# Minibinder variants against a bacterial phosphatase

The target is a bacterial phosphatase: MLKEIHNYLSLTKSIATAGQPSEGQIAAIAENGYEVVVNLGLADAEYALDNEEAVVRAHGMQYIHLPVIWERPTHSDLEQFFMVMETNKNKKMFVHCAANMRVSVFMALYRVLRLGWSEEKAFEQVKRIWVPNDVWQTFIDEILEQDNSDS

The starting minibinder is: QKKPTSKQQEIIYIVVYELREPLETLDWLSLFSKETKSFVEEYLIKEKDYETLKIFKKYKKKLQ

The two are predicted to dock like this:
């Protein structure tokens, strides 16, 4: 069951987020009709599958790897994520990292900045995963302040 | 004295965070090396978080 994937959340009928799935759980993702797997986790980390891209593609899904450095998320990382989400908006997407911590923040920022959600509503799912640490809260604040300046 | 790599520090942070919360997230501990698990213990000892350390040792033993 997808619910057993580390820190799994079903955000909409077409978007789920989680931590790192096992190889067998990737098969379950495919069986549930997901079309795209987006991974924000780091390659060669101990949680990472050695062969995730090959496993995802073997099940007929698209694999997109956007590694985000835990200590240093960047605006460029976020812009690439926005592009991936918008390009694939009509597909069923599974978005993961190690523990859903990076993904929860990126998804919340996407919903505020690209989908027009209020910050309060967009960050509800973040609170179900974690209270961001100083690095990630600073990143959130900088991104949201920069957008307000541009409007 | 060895120091954890950046990737190990991420894992230490996540594991310690989840041990302190009422979440069932410890099944994935089997993915981590003995070295990384030792760094988790070292961190908890340094923080004097003996309650969390006791929980961690219990789960580590179950995985053996």

All structures and binding outcomes here are computed predictions, not assay measurements.

## The first helix and its surroundings

With Glu18Lys and Leu31Phe in place, the binder is predicted to underperform the starting sequence, which remains the working design. Glu18, in binder helix 1, hydrogen-bonds to target His6 and Asn7, while Leu31 in helix 2 grazes target Glu46 and Tyr47. Lysine cannot accept hydrogen bonds as glutamate does, a possible cause, but the mutant has no reliable pose.

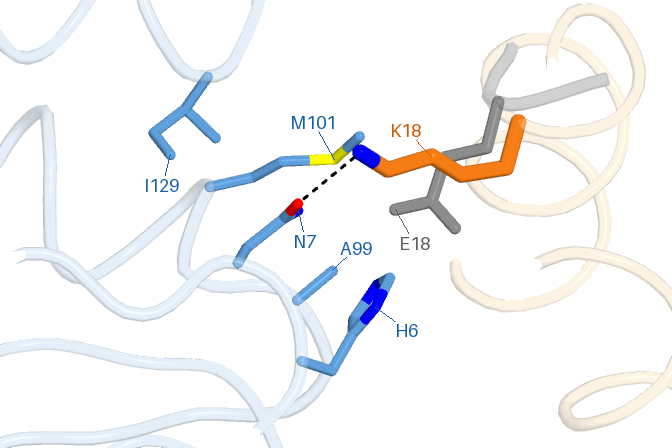
Glu18Lys near target His6 and Asn7, with the old side chain gray, the new one orange and target residues blue. Only one of the repeated predictions is pictured each time, with dashes for its possible hydrogen bonds; the description keeps to bonds found in a majority of the models.

The modelled interface after Thr25Ile and Glu51Lys is less stable. Neither Thr25, in a binder loop, nor Glu51, in helix 4, contacts the target steadily, and the mutant cannot be placed with confidence, so contacts offer no explanation.

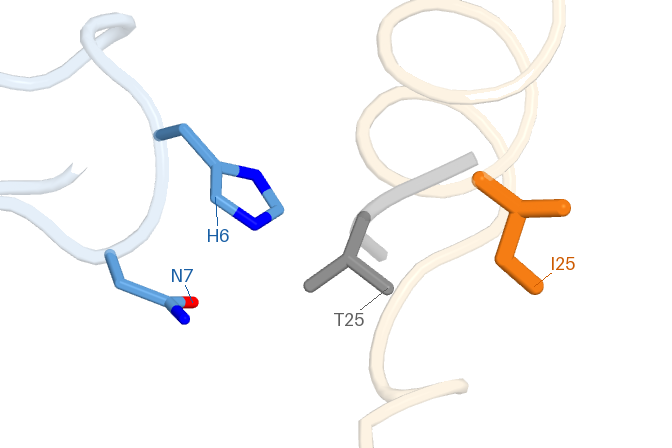
Thr25Ile, laid onto the earlier design's pose, near target His6 and Asn7.

Introducing Ile11Val and Thr36Ser gives a decline in predicted binding. Ile11 in helix 1 rests against target Glu46 and Tyr47, and Thr36 in helix 3 hydrogen-bonds to that glutamate. Each mutation removes a methyl group and may loosen the packing, although the new geometry is uncertain.

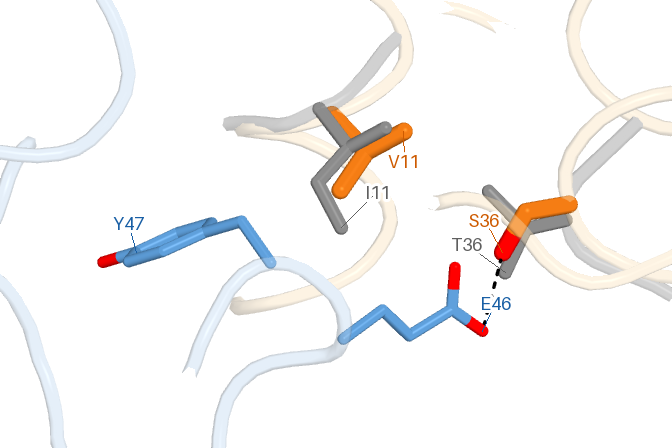
Ile11Val and Thr36Ser beside target Glu46 and Tyr47.

With Glu18His and Tyr43Asp installed, the mutant is expected to be an inferior binder. It replaces the carboxylate facing target His6 and Asn7 and adds a charge in helix 3, where Tyr43 has no lasting target contact. Without a dependable pose, either could be responsible.

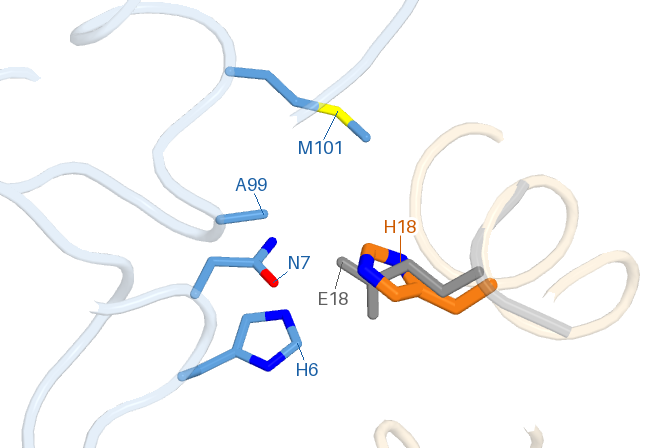
Glu18His near target His6, Asn7, Ala99 and Met101.

## Around the target's Asp44 loop

With Lys7Arg and Leu23Lys in place, the binder is predicted to outbind the working design by a wide margin, and both mutations carry forward. Arg7 in helix 1 keeps the packing against target Leu42, Asp44 and Ala45, and exchanges a hydrogen bond to the target's Ala43 backbone for a salt bridge with Asp44. In a binder loop, Lys23 hydrogen-bonds to the backbone of target Ile129, whereas leucine has no steady contact. Either new interaction could supply the gain.

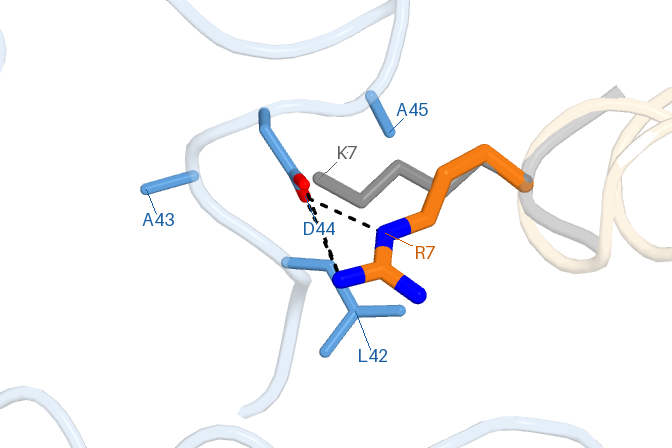
Lys7Arg against target Leu42, Ala43, Asp44 and Ala45.

The computed interface after Arg7Lys and Gln9Lys is less stable. Lys7 retains the packing and the salt bridge to target Asp44, and Lys9 in helix 1 pairs with target Glu71 where glutamine has no steady partner. The contacts do not explain the decline.

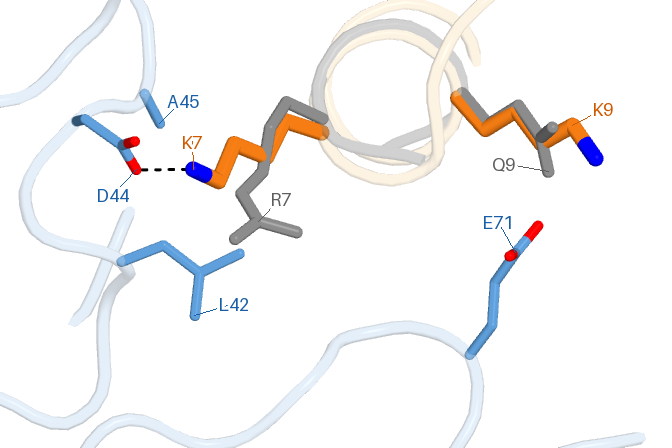
Arg7Lys and Gln9Lys with target Leu42, Asp44, Ala45 and Glu71.

Introducing Arg7Lys and Thr25Ile gives a large decline in predicted binding. In the working design, Arg7 pairs with target Asp44 and Thr25 brushes target His6. The mutant has no trustworthy pose, leaving the cause open.

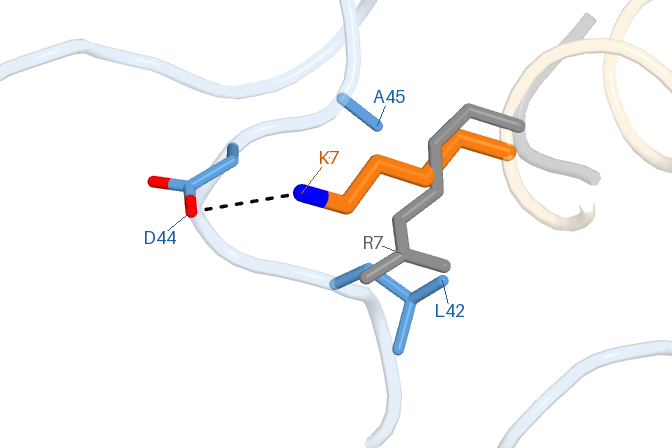
Arg7Lys beside target Leu42, Asp44 and Ala45.

With Arg7Lys and Trp28Phe installed, the mutant is expected to be a superior binder and becomes the working design. Lys7 preserves arginine's contacts. In helix 2, Phe28 lies against target His6, as tryptophan does, and also reaches target Ala98. The smaller ring may fit better, though neither mutation is tested alone.

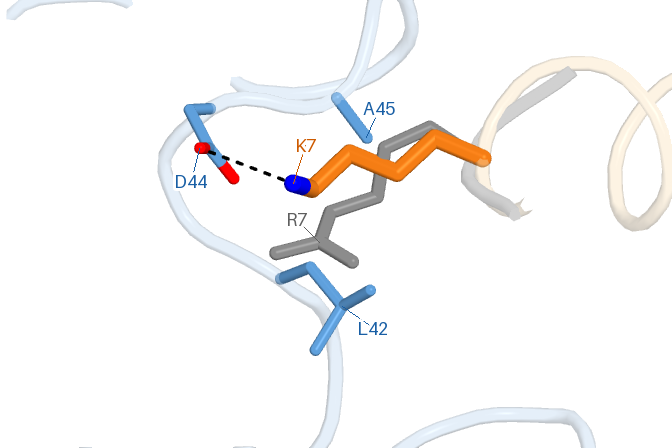
Arg7Lys facing target Leu42, Asp44 and Ala45.

## Around target Tyr47 and Trp130

With Glu10Asp and Phe32Leu in place, the binder is predicted to fall far below the working design. Asp10 in helix 1 keeps the hydrogen bond to target Tyr47 and the salt bridge to target Arg102. The binder's loop residue Phe32 covers target Glu46 and Tyr47, but leucine only skims Glu46, and binder Lys23 loses its bond to target Ile129. Lost aromatic packing is a plausible contributor.

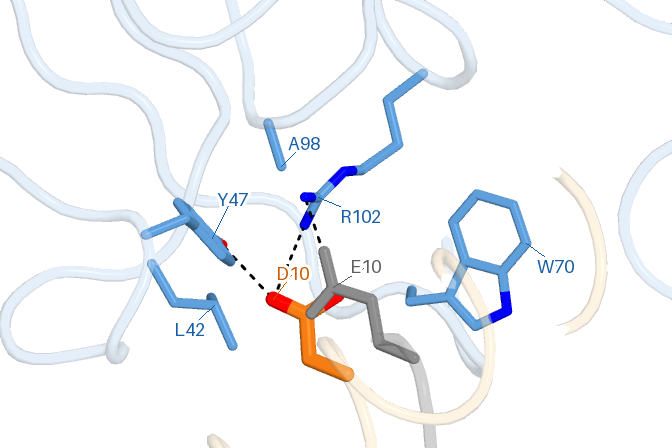
Glu10Asp among target Leu42, Tyr47, Trp70 and Arg102.

The modelled interface after Lys23Met and Phe32Tyr is far less stable, with no reliable pose. Methionine cannot donate lysine's hydrogen bond to the backbone of target Ile129, and tyrosine's hydroxyl may be hard to accommodate beside target Glu46 and Tyr47.

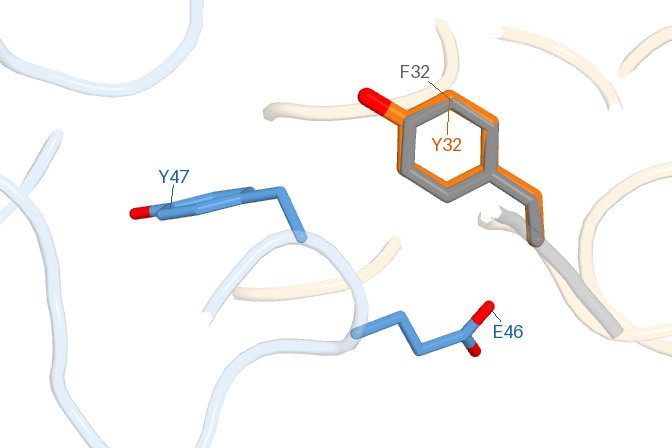
Phe32Tyr beside target Glu46 and Tyr47.

Introducing Tyr17Phe and Thr36Asn gives a steep drop in predicted binding. Tyr17 in helix 1 lies against target Met101 and Trp130 and hydrogen-bonds to the backbone of target Val131. Phenylalanine lacks the necessary hydroxyl, and asparagine may not reproduce threonine's bond to target Glu46. The mutant's placement is too uncertain to confirm either cause.

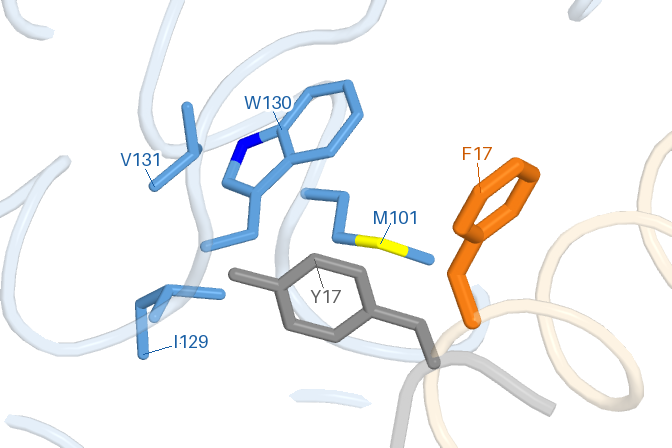
Tyr17Phe near target Met101, Ile129, Trp130 and Val131.

## Around target His6 and Asn7

With Pro22Gly and Thr25Ile installed, the mutant is expected to be a superior binder, and both loop mutations carry forward. Neither proline nor glycine steadily contacts the target, but Ile25 now grazes target His6, and binder Lys23 gains a hydrogen bond to target Asn7. Glycine's flexibility may let the loop settle differently. Thr25Ile also occurs in two less favored mutants, so any benefit from it probably depends on context.

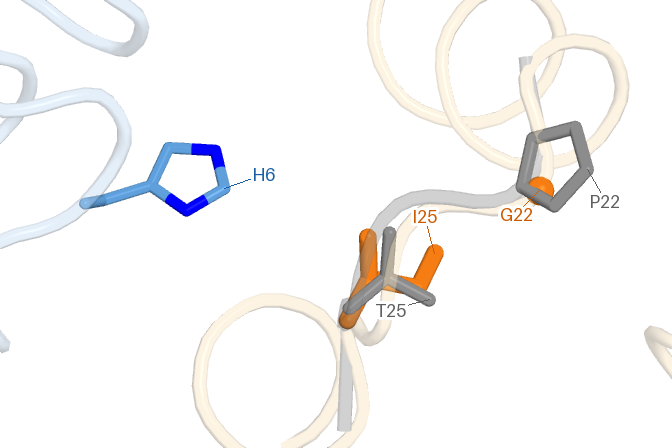
Thr25Ile and Pro22Gly with target His6.

With Tyr13Met and Glu18His in place, the binder is predicted to underperform the working design severely. Tyr13 in helix 1 nestles against target Trp70, Trp130 and Asn133, whereas methionine scarcely reaches Trp70. His18 keeps the hydrogen bonds to target His6 and Asn7, suggesting that the missing tyrosine ring matters. However, binder Ile14 also trades target Ala99 for Trp70, and binder Lys23 loses its bond to Asn7.

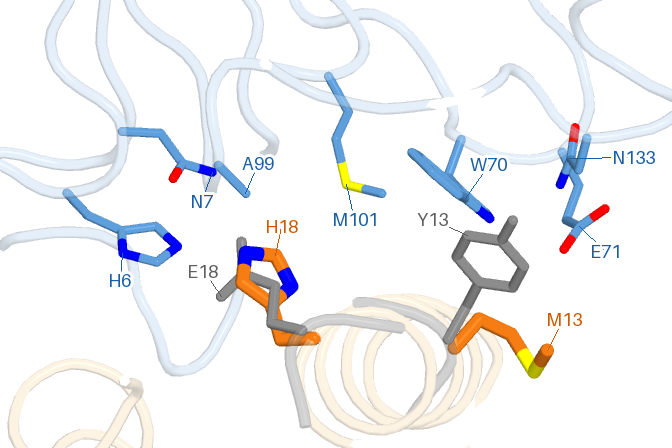
Glu18His and Tyr13Met with target His6, Asn7, Trp70 and Asn133.

## Around target Trp70, Met101 and Arg102

The computed interface after Glu10Trp and Phe28His is much less stable. Trp10 contacts target Trp70 and Met101 but gives up the bonds to target Tyr47 and Arg102, and binder Ile11 loses its packing on Tyr47. His28 adds hydrogen bonds to target His6 and the Ala98 backbone, apparently without compensating.

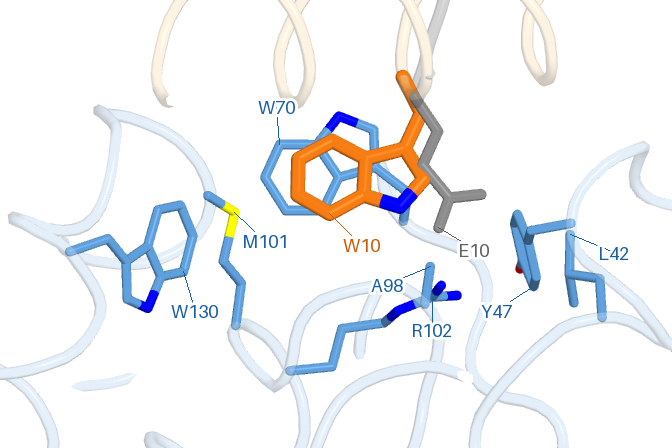
Glu10Trp among target Tyr47, Trp70, Met101 and Arg102.

Introducing Tyr13Trp and Phe28Arg gives a decline in predicted binding. Trp13 keeps tyrosine's partners and adds target Met101, and Arg28 adds a hydrogen bond to target His6. Binder Leu31, however, loses its packing against target Tyr47. That loss, or the cost of partly burying arginine's charge, may outweigh the additions.

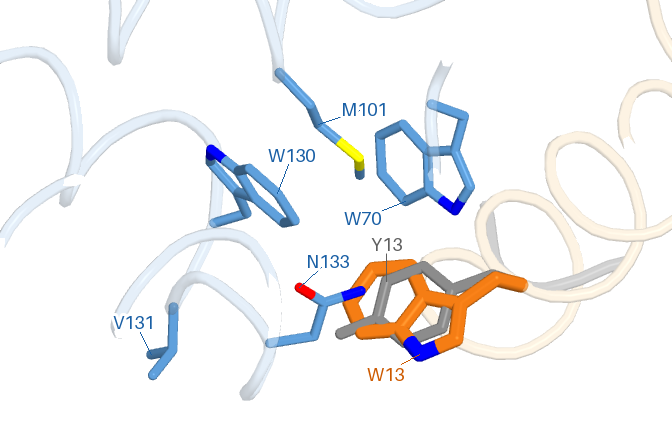
Tyr13Trp among target Trp70, Met101, Trp130 and Asn133.

With Ser6Arg and Phe32Trp installed, the mutant is expected to be a far inferior binder. Arg6 in helix 1 turns a glancing contact with target Glu71 into a salt bridge, but Trp32 keeps only target Glu46 and loses Tyr47. Together with the leucine and tyrosine mutants, this suggests a site closely matched to phenylalanine.

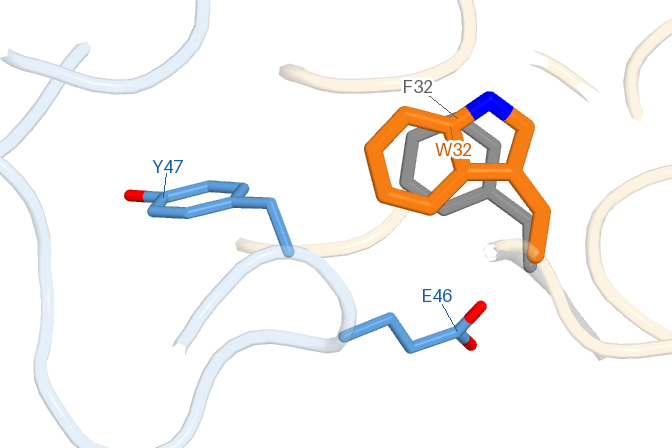
Phe32Trp beside target Glu46 and Tyr47.

With Ile14Glu and Phe28Asp in place, the binder is predicted to trail the working design by a wide margin. Ile14 in helix 1 sits against target Ala99 and Met101, and Phe28 against target His6. No convincing pose emerges, but burying carboxylates in place of these nonpolar side chains is probably costly.

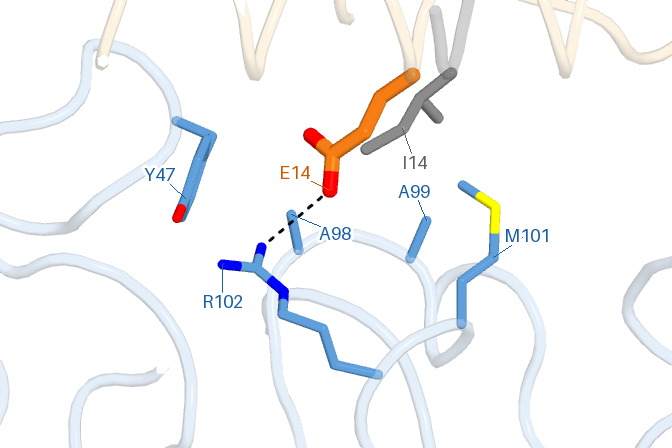
Ile14Glu near target Ala98, Ala99, Met101 and Arg102.

The modelled interface after Glu10Leu and Leu31Asp is less stable. Leu10 still meets target Trp70 but cannot form glutamate's bonds to target Tyr47 and Arg102. Asp31 gives up leucine's packing on Tyr47 and brushes target Glu46, a like charge. These losses seem to outweigh a new contact between binder Tyr13 and target Met101.

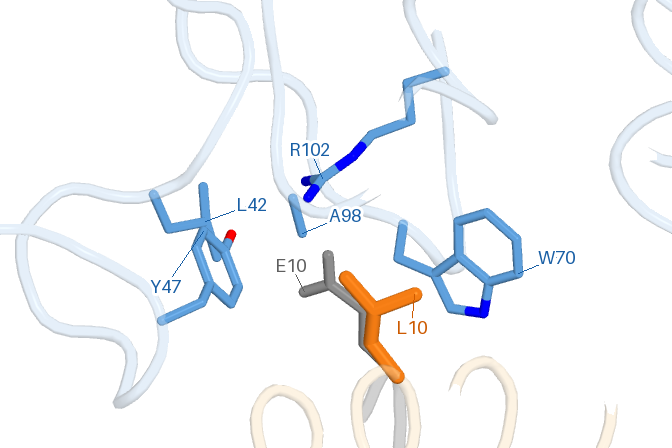
Glu10Leu among target Tyr47, Trp70 and Arg102.

## The whole interface

The best design carries Pro22Gly, Leu23Lys, Thr25Ile and Trp28Phe, with position 7 back at lysine. Its interface is confidently modelled, and its predicted binding is far better than that of the start.

Its sequence is: QKKPTSKQQEIIYIVVYELREGKEILDFLSLFSKETKSFVEEYLIKEKDYETLKIFKKYKKKLQ

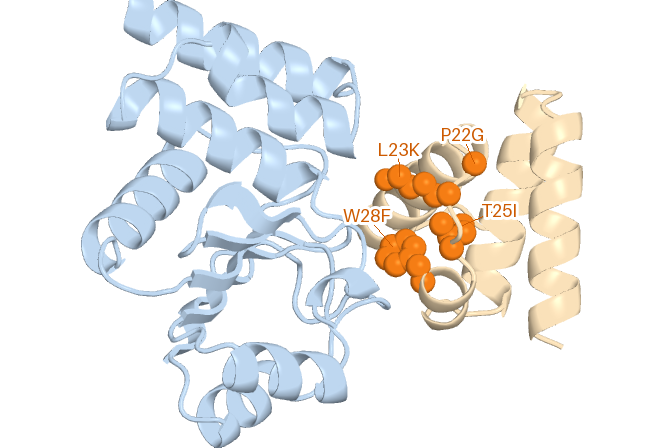
The final complex, with the target pale blue, the binder pale orange and side chains that differ from the start as orange spheres.

The predictions favor a binder anchored by helix 1. Its polar contacts come from lysine or arginine at position 7 beside target Asp44, Glu10 at target Tyr47 and Arg102, and Glu18 at target His6 and Asn7. Its packing comes from Ile11 on target Glu46 and Tyr47, Tyr13 on target Trp70 and Trp130, Ile14 on target Ala99 and Met101, and Tyr17, whose hydroxyl also reaches the target's Val131 backbone.

Beyond that helix, they favor a loop combining Gly22, a hydrogen-bonding Lys23 and Ile25, followed by Phe28 against target His6. Binder Leu31 and Phe32 provide nonpolar cover for target Tyr47, while binder Ser33 and Thr36 hydrogen-bond to target Glu46.

They disfavor charges at binder positions 14, 28 and 31, and the tested replacements of Glu10, Tyr13, Tyr17, Glu18, Phe32 and Thr36. Added salt bridges to target Glu71 do not rescue the mutants that carry them. Because every mutant combines two mutations, these preferences for individual positions remain inferences.